# Reading a minibinder's interface through its mutants

The target is a Ubiquitin 3 binding protein But2 C-terminal domain-containing protein from Pleosporales.

Target sequence: MRTFFIASLAFGISTTAKDLVERRLPSLIVPLSKYQADVPQNTQKKVYIDHNIFTEVSFDVPSNNATECKLGFYINTEPTRGAPWTIWGEAPYLFDVLRLRPIMNKDADTWNRHPEIDGWAATVEVSKSGDVNIFGGRLPCVKGEAAQFLLTPGSERDFGLNWFELKDPLHGITYEMYA

Starting binder: DVEDEGLRAYISIYLLAEGNYVIAKVLYEKDGEWKAAMFSFYFPNEEEKKKFEEYKKEIKKKAIELVKEL

This is the structural model for those sequences.
Amino acid sequence: MRTFFIASLAFGISTTAKDLVERRLPSLIVPLSKYQADVPQNTQKKVYIDHNIFTEVSFDVPSNNATECKLGFYINTEPTRGAPWTIWGEAPYLFDVLRLRPIMNKDADTWNRHPEIDGWAATVEVSKSGDVNIFGGRLPCVKGEAAQFLLTPGSERDFGLNWFELKDPLHGITYEMYA
Amino acid sequence: DVEDEGLRAYISIYLLAEGNYVIAKVLYEKDGEWKAAMFSFYFPNEEEKKKFEEYKKEIKKKAIELVKEL
């Protein structure tokens, strides 16, 4: 077996603090269920992640002057303003964000047939208390195009996560653009 | 999920669409910090790529070796 270590070098060194110019929530949220492996689920409002359900997400990325793009992830845990979310099973609770070829089809994608993975974008750790750590998460700014990702378990541990994507209070995965 | 000579790591392995590559994402602990590394492995043809499941253990072992060199 040959082993290649491919370093993707994207040099965009900036010494200037950048301002957020855009934050997008997914425009499509498409679960892929092993339990209904040939049945398209279409777009939903809830993301599901466990070893039997992966979720595809699509962002509509606008054209603007941004020079830096990132994934965000937010869990709101305020007692009276908390957003619905569930986490269960064996810690640590990790999910991977994998870049897809941007050919998601909400009417056709299934567990057995969906866009192929194009790379790793991030790994996200979530605690039961709602603490979040993001590893990676720097993205090419694909302006005027869709940015699409597959969300999968980030370890072999038996666990699951689900959440609603909300903009107020901010809750879920985001595509963020800075200039 | 690996604990080997003091290394704690969580590994995920994915087939890429192009180039006959497999990636191994490794989340590991070093000096009290969790870090992520990504390694790519090349398969020379489609027949070897189909053996991906047979080679997962070897890919995990190699990814751990590479992380220890970081």

All structures and binding outcomes here are computed, and none has been tested by experiment.

## 1. S12K, L16Y, K35A, F39Y

Binder Ser12 hydrogen-bonds to target Asp96 and Gly154, and Leu16 rests on target Ile117. Lys35 has no steady partner, and Phe39 grazes target Phe5.

This mutant brings a large loss in predicted affinity. It has no reliable pose, so we can only suspect that lysine is too long for serine's niche.

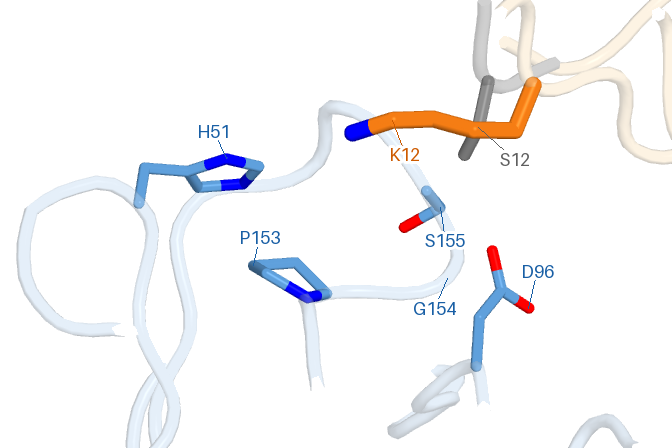
S12K near target Asp96 and Gly154, with old side chains gray, new ones orange and target residues blue. Here and below, any dashes link polar atoms that lie close in one sampled model; the text goes by what most predictions agree on, which may be fewer bonds.

## 2. A17K, S40P

Binder Ala17, in a loop, makes no lasting contact. Ser40, on strand 4, brushes target residues 3 to 5.

Modelled binding is severely impaired, and the placement becomes uncertain. Proline lacks a backbone NH and may disrupt the strand, though the lysine could also contribute.

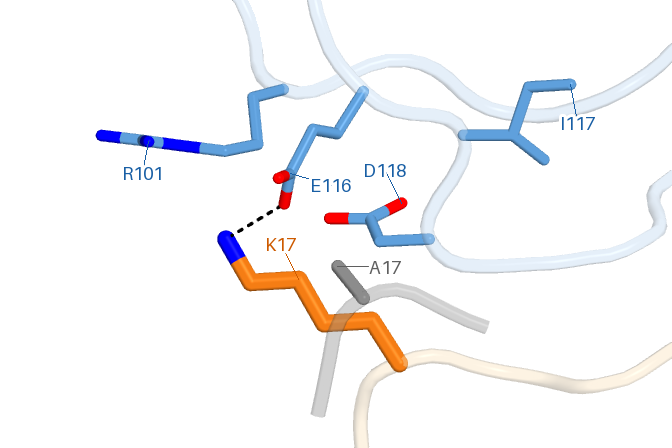
A17K near target Glu116 and Ile117.

## 3. D1E, Y14R, L27N, F39L

Binder Asp1 forms a salt bridge with target Arg157. Tyr14 hydrogen-bonds to target Asp96 and Thr152 and lies against Leu98 and Ile117. Binder Leu27 meets target Phe135, while Phe39 skims target Phe5.

With these changes, predicted affinity falls steeply and no dependable pose emerges. Polar replacements at 14 and 27 plausibly sacrifice hydrophobic packing.

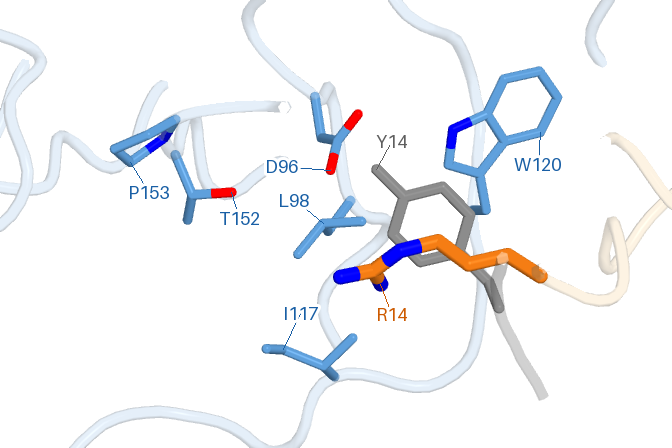
Y14R near target Asp96, Leu98 and Ile117.

## 4. I13L, S40R

Binder Ile13, on strand 2, has no steady contact, and Ser40 only brushes the target's N-terminal residues.

The mutant gains predicted affinity and becomes the parent sequence. In a shifted pose, Arg40 hydrogen-bonds to the backbone of target Ile117, Leu13 grazes target Glu156, and binder Glu18 reaches target Arg113. Binder Asp1 also escapes the like charge of target Glu156, so the benefit may come from the whole rearrangement.

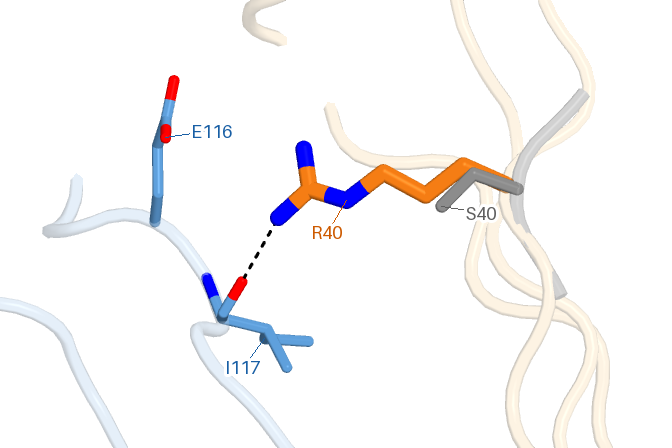
S40R near target Glu116 and Ile117, with the old binder laid onto the new pose.

## 5. Y21M, K60H

Binder Tyr21 lightly touches target Glu116, and Lys60, on the helix, forms a salt bridge with target Glu156.

What follows is a severe impairment of computed binding, with no trustworthy pose. Histidine, shorter and mostly neutral, probably cannot maintain the bridge.

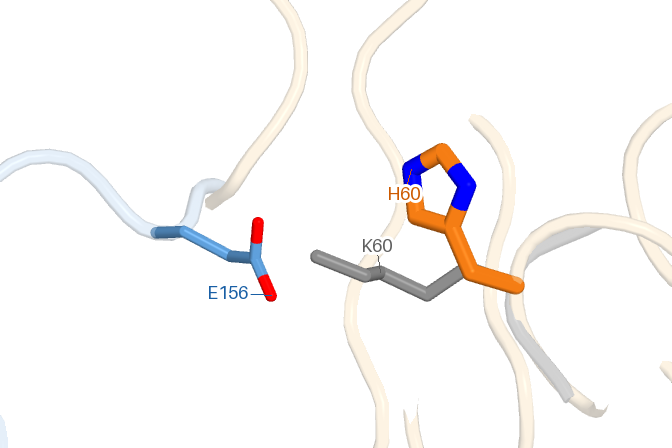
K60H near target Glu156, overlaid on the parent's pose.

## 6. A17P, I23L, K35R, Y42E

Binder Ala17 now sits against target Asn112, and Ile23 against target Ile117. Lys35 and Tyr42, both on strand 4, lack steady partners.

Predicted affinity rises, and all four changes enter the parent sequence. Pro17 touches target Asn112 and His114, Leu23 retains target Ile117, and Arg35 grazes target Leu9 and Ala10. Glu42 pairs its backbone with target Arg2 and packs against Arg2 and Phe4.

Binder Arg40 leaves target Ile117 and pairs with the Phe4 backbone, while binder Glu18 loosens from target Arg113. Strand pairing and a stiffer loop plausibly outweigh the lost contacts.

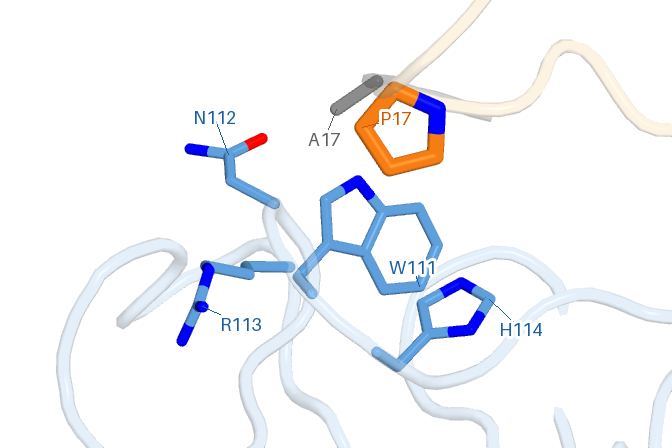
A17P near target Asn112 and His114.

## 7. L27K, R40L, E42K, F43I

Binder Leu27 lies on target Thr123 and Phe135. Arg40 and Glu42 pair with target Phe4 and Arg2, respectively, and binder Phe43 covers target Met1.

The predicted result is a large affinity loss, without a settled pose. Lys27 would bring charge to a hydrophobic contact, and Lys42 might repel target Arg2.

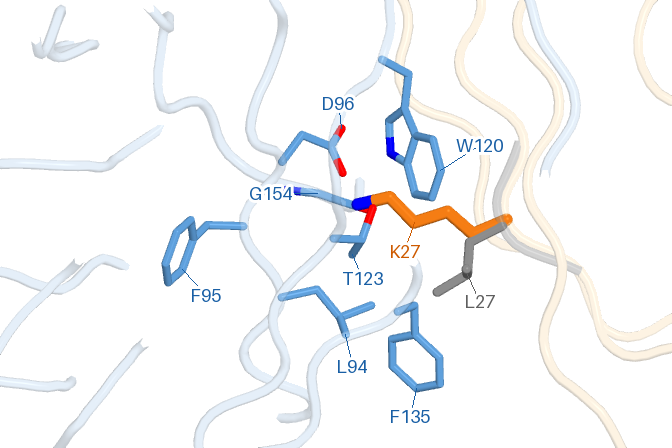
L27K near target Thr123 and Phe135, overlaid on the parent's pose.

## 8. P17Y, K25R, R40P, E42Y

Binder Pro17 contacts target Asn112 and His114. Lys25 forms a salt bridge with target Asp96, lies on Trp120 and hydrogen-bonds to Gly154. Binder Arg40 and Glu42 pair with the target's N-terminal strand.

Modelled binding is greatly impaired. The pose shifts, and Tyr17 bonds through its backbone to target Glu116. Arg25 keeps lysine's partners and adds target Thr123, but Pro40 and Tyr42 lose steady contact. Broken strand pairing is the likely cost, since proline cannot donate a backbone hydrogen bond.

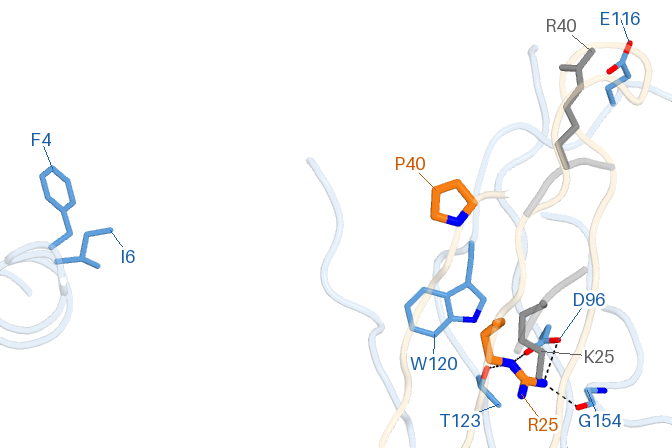
K25R and R40P near target Asp96, Trp120, Phe4 and Ile6.

## 9. Y14R, M38F, I59M, L70S

Binder Tyr14 engages target Asp96, Leu98, Thr152 and Pro153. Met38 pairs with target Ile6 and Ala7 and packs on Gly119 and Trp120. Binder Ile59 and Leu70 cover target Met1 and Phe5, respectively.

Predicted affinity drops sharply. Arg14 keeps only target Thr152, Phe38 keeps only target Trp120, and Met59 and Ser70 disengage. Binder Ser12 also loses hydrogen bonds, so the damage is probably spread across the interface.

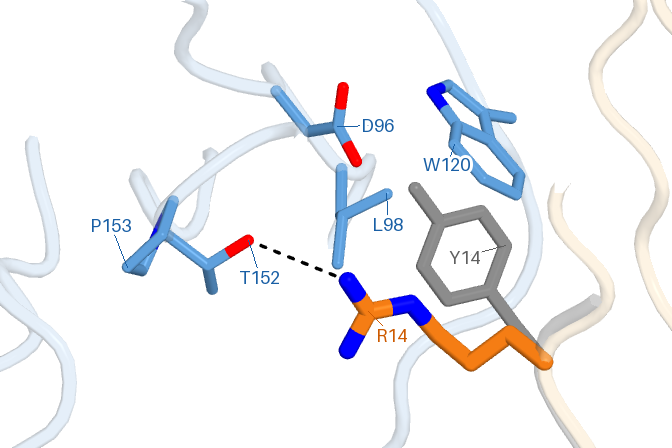
Y14R near target Asp96, Leu98 and Thr152, with the old binder laid onto the new pose.

## 10. Y55K, K62E

On the binder's helix, Tyr55 just reaches target Met1, and Lys62 has no steady contact.

Predicted affinity is about level, and the parent sequence stays. Lys55 has no lasting partner and Glu62 grazes target Thr3. Both positions seem too peripheral for charge to matter much.

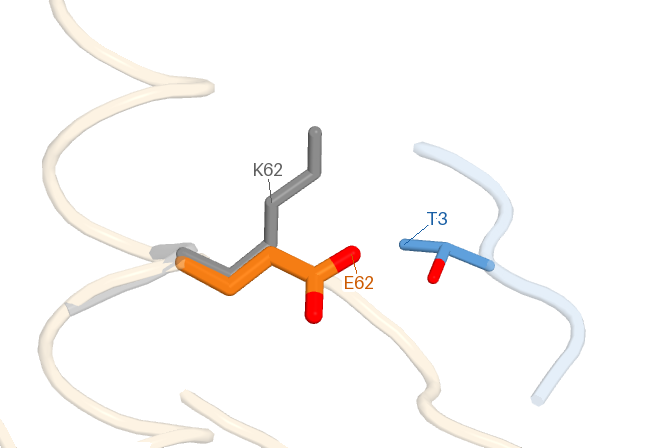
K62E near target Thr3.

## 11. E18Q, V22A, P44D, F52Y

Binder Glu18 brushes target Asn112, Arg113 and His114. Binder Val22, Pro44 and Phe52 make no steady contacts.

Computed binding is enhanced, making this mutant the parent sequence. Gln18 packs against target Arg113, Asp44 grazes target Met1, and binder Ser12 settles on target Gly154. Ala22 and Tyr52 remain out of contact. Closer packing may help, but these modest differences do not single out a cause.

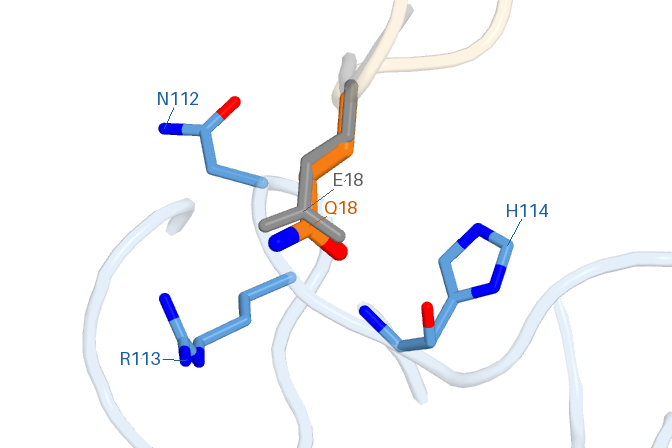
E18Q near target Asn112, Arg113 and His114.

## 12. Q18N, L23I, L27S, E42N

Binder Gln18 rests on target Arg113, Leu23 on target Ile117, and Leu27 on target Thr123 and Phe135. Binder Glu42 holds target Arg2 by backbone pairing and a salt bridge, and touches Phe4.

Predicted affinity falls a long way. Asn18 bonds to the backbone of target His114, but Ile23 and Asn42 lose contact, and Ser27 only skims target Thr123. The new hydrogen bond apparently cannot replace the lost packing and charge pairing.

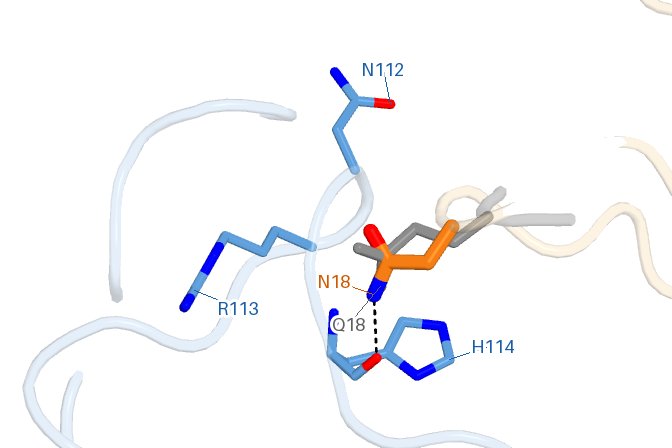
Q18N near target Arg113 and His114.

## 13. P17K, E42Y

Binder Pro17 sits against target Asn112 and His114, while Glu42 engages target Arg2 and Phe4.

The mutant suffers a large predicted affinity loss and cannot be placed reliably. Tyrosine cannot form the salt bridge, and lysine may loosen the loop. Either could be responsible.

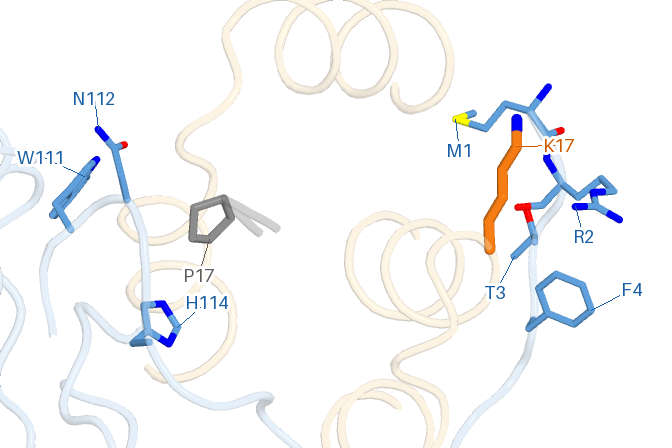
P17K near target Asn112 and His114, overlaid on the parent's pose.

## 14. Y10N, W34V, A36V, E42A

Binder Tyr10 covers target Pro92, Leu94 and Ser155, and Trp34 meets target Phe135. Binder Ala36 pairs with target Leu9 and touches Trp120. Binder Glu42 engages target Arg2 and Phe4.

Modelled binding is impaired. Asn10 retains only target Leu94. Val34 and Val36 keep their packing partners, but Val36 loses its backbone pairing. Ala42 keeps its pairing while giving up the salt bridge and packing, so its surviving backbone bond may soften the loss.

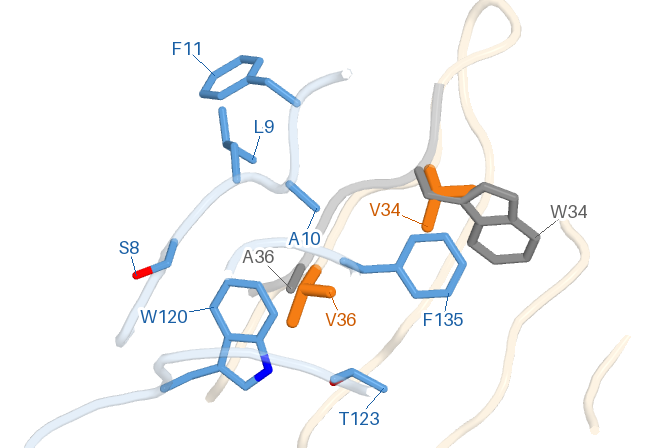
A36V and W34V near target Leu9, Trp120 and Phe135.

## 15. I11V, P17I

Binder Ile11 grazes target residues 154 to 156, and Pro17 contacts target Asn112 and His114.

Predicted affinity falls. Val11 remains marginal, and Ile17 keeps target Asn112 but loses His114. Although binder Asp44 and Glu48 pick up target Met1, proline's ring seems the better fit in this loop, with the caveat that I11V may contribute.

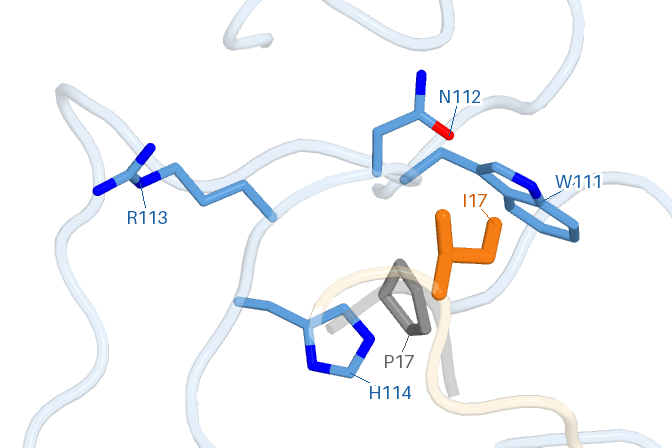
P17I near target Asn112 and His114.

## What this target wants from a binder

The best design is mutant 11, which also carries the changes from mutants 4 and 6. Its interface is confidently modelled, and its predicted binding far exceeds that of the starting binder.

Final binder: DVEDEGLRAYISLYLLPQGNYALAKVLYEKDGEWRAAMFRFEFDNEEEKKKYEEYKKEIKKKAIELVKEL

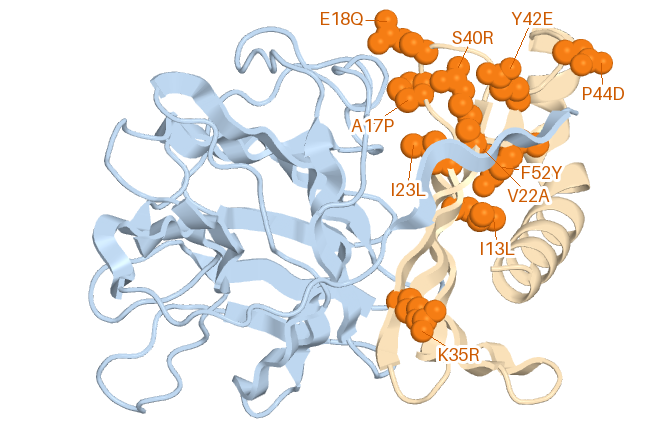
The final complex, with the target pale blue, the binder pale orange and side chains that differ from the start as orange spheres.

The predictions favor a binder strand that pairs with the target's N-terminus through Ala36, Met38, Arg40 and Glu42. Hydrophobic binder residues surround it: Phe41, Phe43 and Ile59 on target Met1, and Phe39 and Leu70 on target Phe5.

Across the sheet, they favor aromatic Tyr10, Tyr14 and Trp34, with Leu23 on target Ile117 and Leu27 on target Phe135. Small, polar Ser12 and positive Lys25 serve target Asp96, while binder Pro17 and Gln18 fit the target loop at 112 to 114. Opposite charges link binder Glu42, Lys60 and Asp1 to target Arg2, Glu156 and Arg157, respectively.

The models argue against proline at binder position 40, polar residues at 27, arginine at 14, and giving up Pro17 or Glu42. Because every mutant combines changes, these are recurring patterns rather than isolated effects.